The target is a phosphoesterase from Aerococcus.

Target sequence: MKILLVSDNHGDQEILDQLASRYHDQVDLMLHLGDSEAKADNLIWSLMDTVKGNMDFESMPTILNYQLTEHCQLTITHGHLYNVNRHLDDLLALAKIEGSQIVAYGHTHIMDYQEINGITVVNPGSISRPRGSYPMGSFAILELAGDQVKGVTFYNRDFEVIVEK

Starting nanobody, numbered sequentially like the target: QVQLVESGGGLVQAGGTLKLSCAASGSLSSMLLVAWYRQAPGKQRELVASILFGDTIDYADSVKGRFTISKDNAENTLYLRMNSLKPEDTAVYYCKALSSRRGQRYDYWGQGTQVTVSS

Folding the sequences together gives this model.
Amino acid sequence: MKILLVSDNHGDQEILDQLASRYHDQVDLMLHLGDSEAKADNLIWSLMDTVKGNMDFESMPTILNYQLTEHCQLTITHGHLYNVNRHLDDLLALAKIEGSQIVAYGHTHIMDYQEINGITVVNPGSISRPRGSYPMGSFAILELAGDQVKGVTFYNRDFEVIVEK
Amino acid sequence: QVQLVESGGGLVQAGGTLKLSCAASGSLSSMLLVAWYRQAPGKQRELVASILFGDTIDYADSVKGRFTISKDNAENTLYLRMNSLKPEDTAVYYCKALSSRRGQRYDYWGQGTQVTVSS
């Protein structure tokens, strides 16, 4: 199972359309982690699901859950409500409350992939406004093998691999 | 239900030109995406070219500058003009349409047309 994660394009419509065109048939889900700055009726939401970021003013959910397998649930949120710029404790608490083994977030514009107390935490970075050590925008594809996270691959805006983890 | 029928395949020498057509039984203008895919023997099916939301065109790197996708909404037909053909372009070419109705996605595929490029 493959899940595309993209976040923080901040009104860059073209990159979202390009991602959808390239990957809609190569992944099982395409998920936007917030700060799209798009209208709720944007055609892109026919191909991606989205959560509300701090720069979004449309009616959108703040949390979504996906039962990926019988034993693996994913929670997505933007992270601005969970203090993710300072630490991950509130985000991990959310994952536990929702019963999730995986939590994906945005907001920091910094790529992240780690396992903390049996919970996989992933951030695709910002596709448009990166703030980490990589000078380019990024997105991620998360892969499951059965009930387990197999890994994550981070890509740049030219659809080239940055790193595999 | 939408039916897609490809035509225009055949045998062509390297450097040659072909134009593929895909006739649709339903409205192509209502599709989220229309595309051409290809599958070479022993390989996975790959995207060749697409039109998303009627205006966003994408090409595989291997065909960029040589192939042109276009759509005629009045004729309900998708086209692929292939110039400067190479032996590596040998494959079965498939037409695809993607729709969404009430949050559900529907994929429609043609049965394919063979393109063979001789060296």

The structures and binding effects described here are computed predictions, not measurements.

With I57L+D58V in CDR2, the binder is predicted to fall far below the starting design, the initial running best. Ile57 has no steady target contact, whereas Asp58 forms a salt bridge with target Arg22 that valine cannot make. That loss may contribute, but the variant cannot be placed reliably on the target.

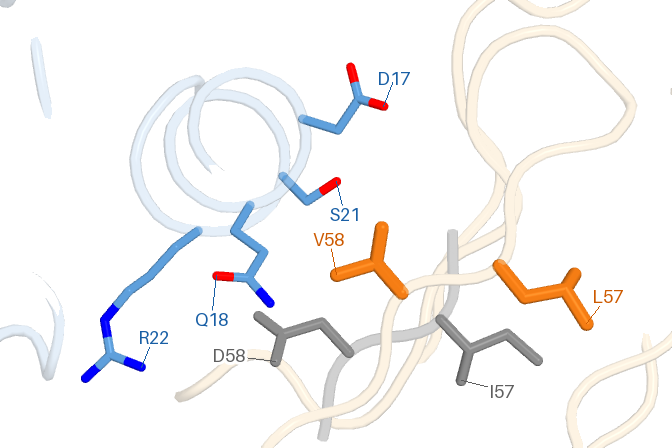
D58V and I57L near target Gln18, Ser21 and Arg22, with old side chains gray, new ones orange and target residues blue. Here and below, any dashes link polar atoms that lie close in one sampled model; the text follows the consensus of the predictions, so the two can differ.

The L52F+F53Y+L98Y variant is judged to bind far worse in the model, with no dependable binding position. In CDR2, Leu52 originally rests against target Asp17 and Ser21, and Phe53 against Asp17, Leu43, Ile44 and Leu47. CDR3 Leu98 meets target His24. Every replacement is larger, so crowding is plausible.

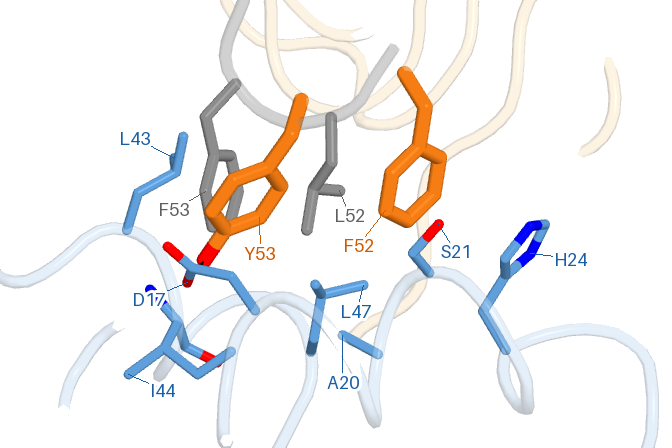
F53Y and L52F near target Asp17, Ser21, Leu43, Ile44 and Leu47.

The expected effect of L52V+F53K+Y59L is much weaker binding. No trustworthy complex emerges, but a charged lysine at binder position 53 seems ill suited to the target's hydrophobic Leu43, Ile44 and Leu47. Valine also shortens Leu52, while CDR2 Tyr59 only grazes target Arg22 to begin with.

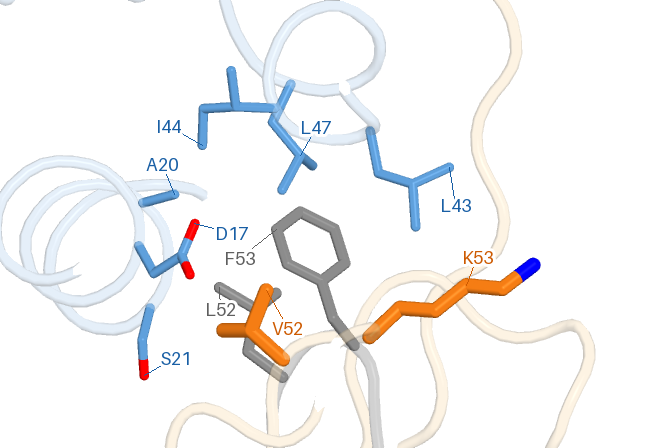
F53K and L52V near target Asp17, Leu43, Ile44 and Leu47.

Carrying D58T+K96S+R105E, the binder is predicted to underperform the running best badly, and its placement is uncertain. Threonine removes the charge that pairs with target Arg22. In CDR3, serine may be too short to keep Lys96's hydrogen bond to target His24, and glutamate reverses a charge near target Ser46 and Leu47.

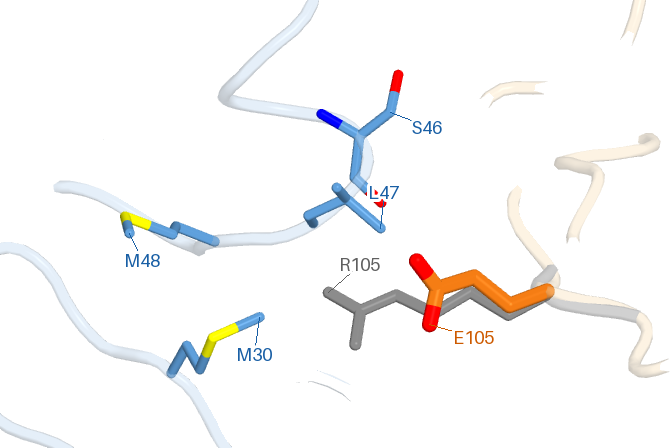
R105E, laid onto the earlier pose, near target Met30, Ser46 and Leu47.

For D58I+S99V+S100L, computed binding is about equivalent, and the running best stays. Ile58 trades the salt bridge for packing against target Gln18, so the bridge is not indispensable. In CDR3, position 99 still lacks steady contact and position 100 still brushes target Ser46. Binder Thr56 gains a hydrogen bond to target Asp17, while Ser50 loses one to Ser21 and framework Tyr37 loses its packing against Asp25. These changes may roughly cancel.

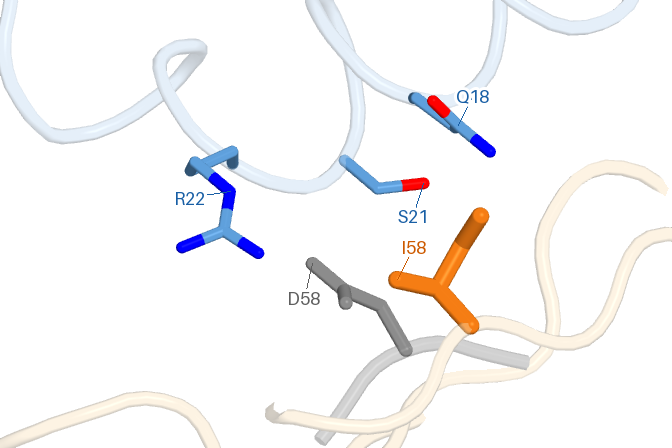
D58I near target Gln18, Ser21 and Arg22.

Binding is expected to weaken sharply with L52F+D58N+S100L, which yields no reliable complex. Since S100L is tolerated in the previous design, suspicion falls on the bulkier Phe52 beside target Asp17 and Ser21, or on the uncharged Asn58 facing Arg22.

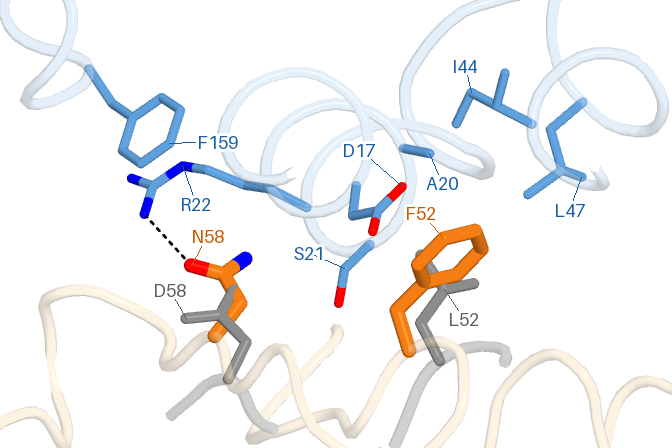
L52F and D58N near target Asp17, Ser21, Arg22, Ile44 and Leu47.

With F53Y+T56K+K96R, the binder trails the running best by a wide predicted margin. Tyrosine adds a hydroxyl near the target's hydrophobic patch, lysine lengthens the CDR2 residue lying against target Asp17, and arginine alters the hydrogen-bond partner of target His24. The modelled placement is too uncertain to separate these effects.

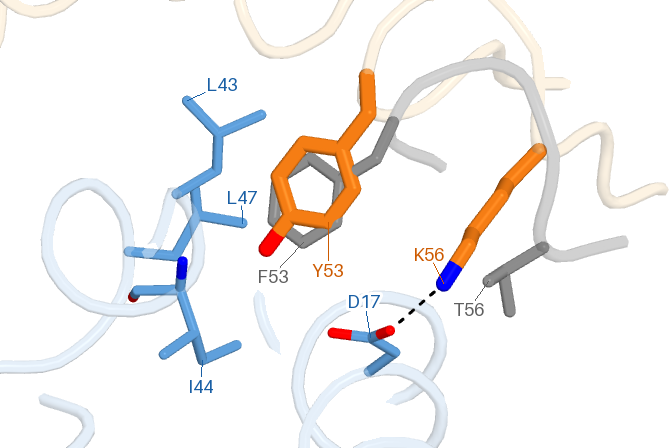
F53Y and T56K near target Asp17, Leu43, Ile44 and Leu47.

Modelled binding of L33T+D58N+Y59F is far worse, again without a credible placement. CDR1 Leu33 originally leans on target His24, and the smaller, polar threonine may cover that ring less well. Asn58 gives up the charge facing target Arg22, and Phe59 drops a hydroxyl nearby.

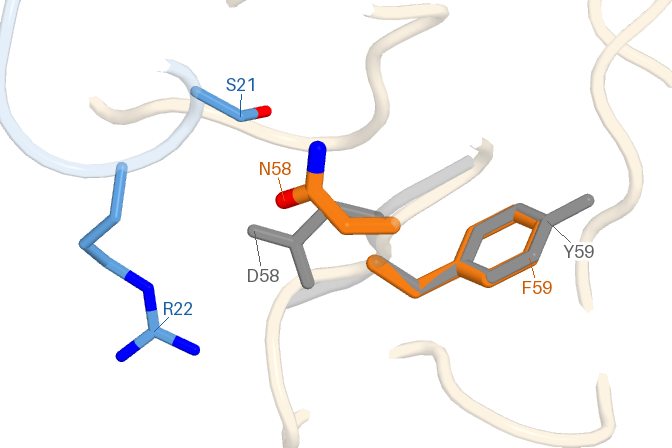
D58N and Y59F, laid onto the earlier pose, near target Ser21 and Arg22.

The predicted effect of D58P+Y59N+S100D is weaker binding. Proline cannot form the salt bridge to target Arg22 and may distort the binder's backbone. The other mutations replace residues that only skim target Arg22 and Ser46. With the complex poorly defined, the cause remains open.

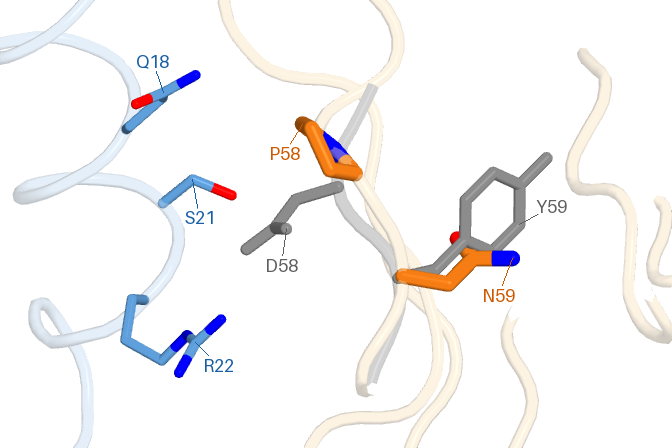
D58P and Y59N, laid onto the earlier pose, near target Gln18, Ser21 and Arg22.

With S29A+G54S+R101S, the binder is predicted to outperform the running best, and all three mutations are carried forward. In CDR2, Gly54 has no steady contact, but Ser54 hydrogen-bonds to target Asp17, although neighboring Phe53 no longer lies against that residue. A small hydroxyl suits a carboxylate, making this bond a plausible explanation. Positions 29 in CDR1 and 101 in CDR3 make no steady contact before or after, though indirect contributions are possible.

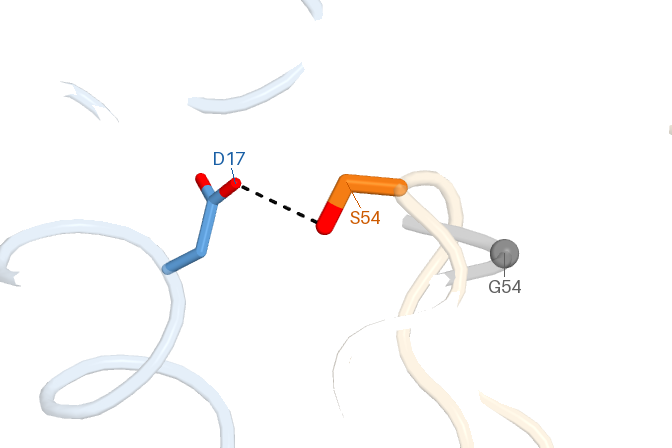
G54S beside target Asp17, with the old binder laid onto the new pose.

The I57L+S99V variant is judged better in computed binding and becomes the running best. Neither position holds a steady target contact, before or after. However, CDR3 Arg105 now packs against target Leu47 and hydrogen-bonds to its backbone, suggesting an indirect adjustment of the loop. The tolerance of I57L here also points toward D58V as the problem in the first design.

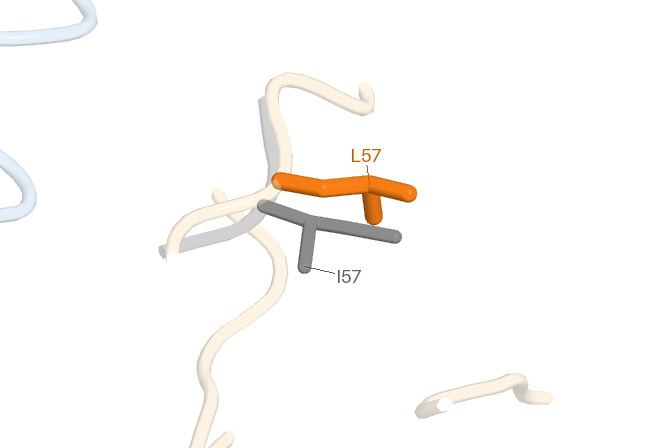
I57L, with no target residue close enough to be drawn.

Binding is expected to become much weaker with S54G+T56D+K96E, and no convincing complex forms in the model. Glycine removes the hydrogen bond to target Asp17. Aspartate replaces Thr56, which lies against target Asp17 and Gln18, and may repel the former. Glutamate reverses the charge of the binder's partner for target His24.

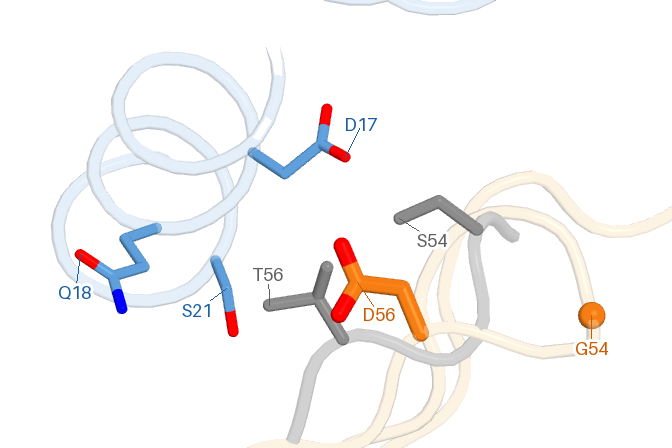
T56D and S54G near target Asp17, Gln18 and Ser21.

Applied to the current running best, L52F+D58N+S100L is predicted to underperform it greatly. Phe52 extends from target Asp17 to Ile44 and Leu47, and Leu100 settles against Ser46. However, Asn58 keeps only glancing contacts in place of the salt bridge. Binder Phe53 loses target Ile44, CDR1 Leu32 loses Ser46, and Arg105 loses its backbone hydrogen bond. The larger side chains may be displacing useful neighbors.

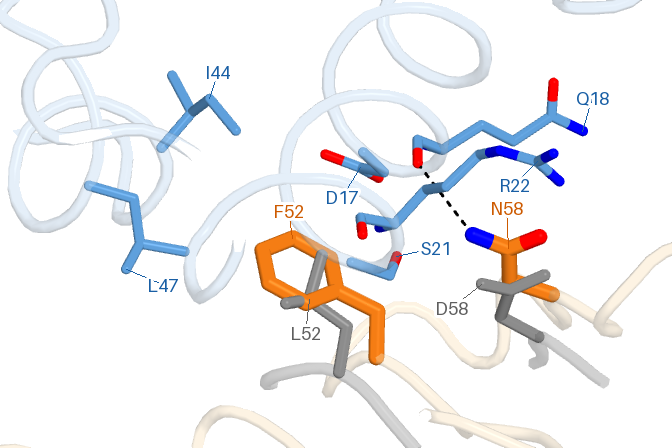
L52F and D58N near target Asp17, Arg22, Ile44 and Leu47.

The F53W+T56N variant has far worse modelled binding. Trp53 still meets target Leu43, Ile44 and Leu47, while Asn56 keeps the contacts with Asp17 and Gln18 and adds a hydrogen bond to Ser21. These contacts do not explain the decline.

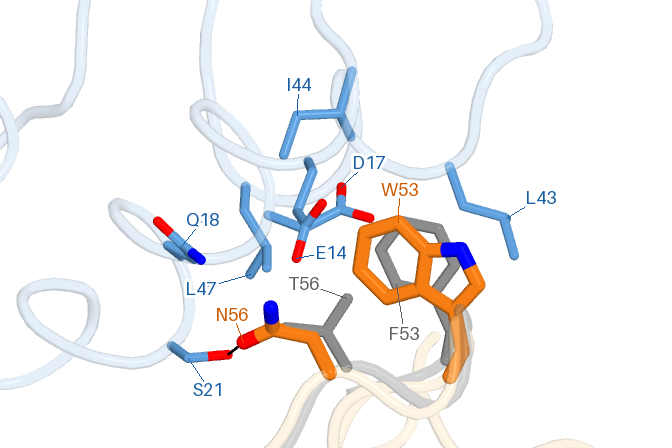
F53W and T56N near target Asp17, Gln18, Ser21, Leu43, Ile44 and Leu47.

The expected result of S50T+R105Y is much weaker binding, with an unreliable placement. CDR2 Ser50 by now only brushes target Ser21, and threonine adds a methyl group there. Tyrosine probably cannot reproduce the way Arg105's flexible side chain lies along target Leu47 and reaches its backbone, though either mutation could be responsible.

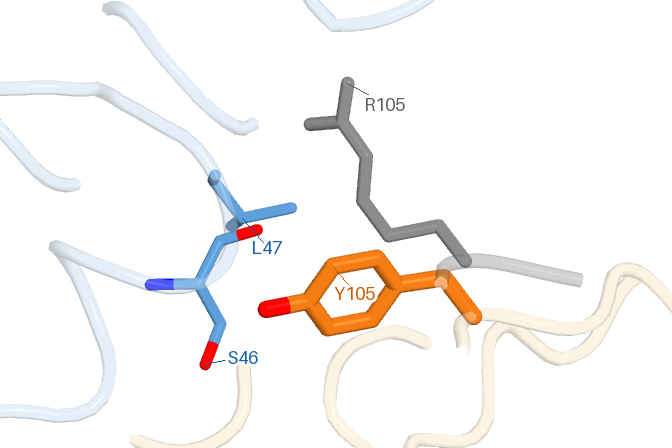
R105Y near target Ser46 and Leu47.

With S54Y+L98T, the binder is predicted to fall far short of the running best. Tyr54 abandons target Asp17 to lie against Leu43 and hydrogen-bond to its backbone, while Thr98 remains marginal near His24. Binder Thr56 gains a hydrogen bond to target Asp17 but loses Gln18, and Arg105 loses its bond to Leu47. The new contacts apparently fail to make up for the old.

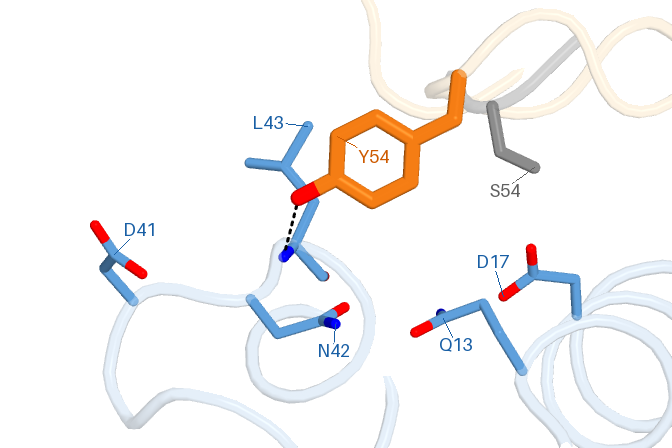
S54Y near target Asp17, Asn42 and Leu43.

Computed binding of L33N+D58E+Y59H is far worse, and the complex is poorly defined. Asparagine puts a polar group where Leu33 covers target His24. Glutamate keeps the charge facing target Arg22 but lengthens the side chain, and histidine alters a marginal contact with that arginine. Keeping the charge is not enough in this combination.

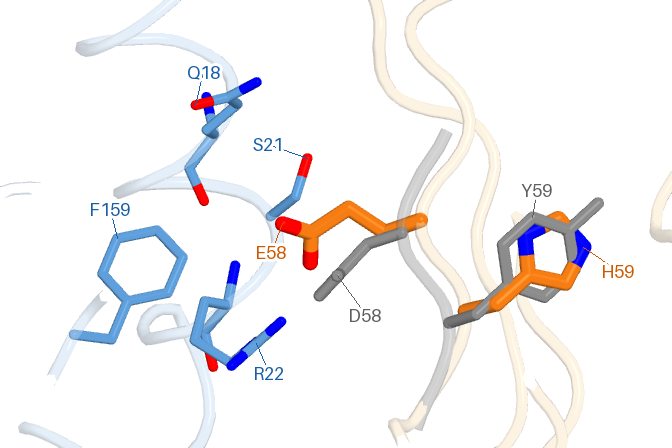
D58E and Y59H, laid onto the earlier pose, near target Gln18, Ser21 and Arg22.

The best design overall carries S29A+G54S+I57L+S99V+R101S. It is predicted to bind far better than the start, with moderate confidence in its interface.

Final sequence: QVQLVESGGGLVQAGGTLKLSCAASGSLASMLLVAWYRQAPGKQRELVASILFSDTLDYADSVKGRFTISKDNAENTLYLRMNSLKPEDTAVYYCKALVSSRGQRYDYWGQGTQVTVSS

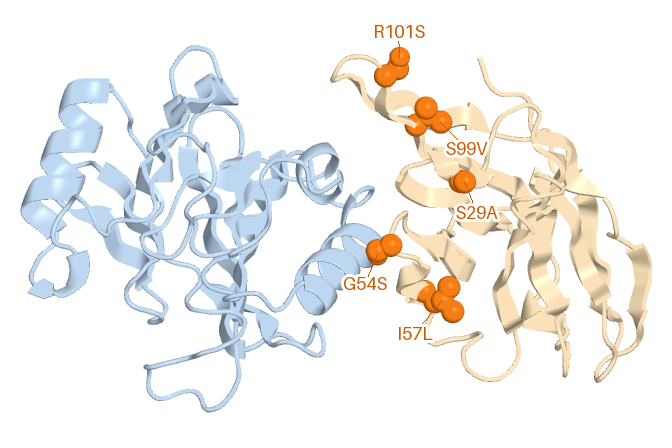
The final complex, with the target pale blue, the binder pale orange and side chains that differ from the start as orange spheres.

The predictions favor a binder that covers the target's helical patch of Leu43, Ile44 and Leu47 with hydrophobic side chains of moderate size. Phe53 lies across it, Leu32 meets Ser46 and Leu47, and Arg105 supplies packing and a backbone hydrogen bond at Leu47. Around target Asp17, they favor Leu52, a small hydrogen-bond donor at position 54, and Thr56, which also reaches Gln18.

Target His24 is served by hydrophobic Leu33 and a hydrogen bond from Lys96, and target Asp25 by the ring and hydroxyl of Tyr37. Target Arg22 pairs with Asp58, although isoleucine is tolerated there in one combination, and the binder's framework Lys64 leaves a like charge nearby.

The predictions disfavor designs with larger aromatics at binder positions 52 to 54, new charges at 53 or 56, polar replacements for Leu33, or substitutions of Lys96 or Arg105. Because mutations always come in groups, these cautions apply most firmly to the combinations tried. What the predictions reward is keeping the main contacts while making modest changes beside them.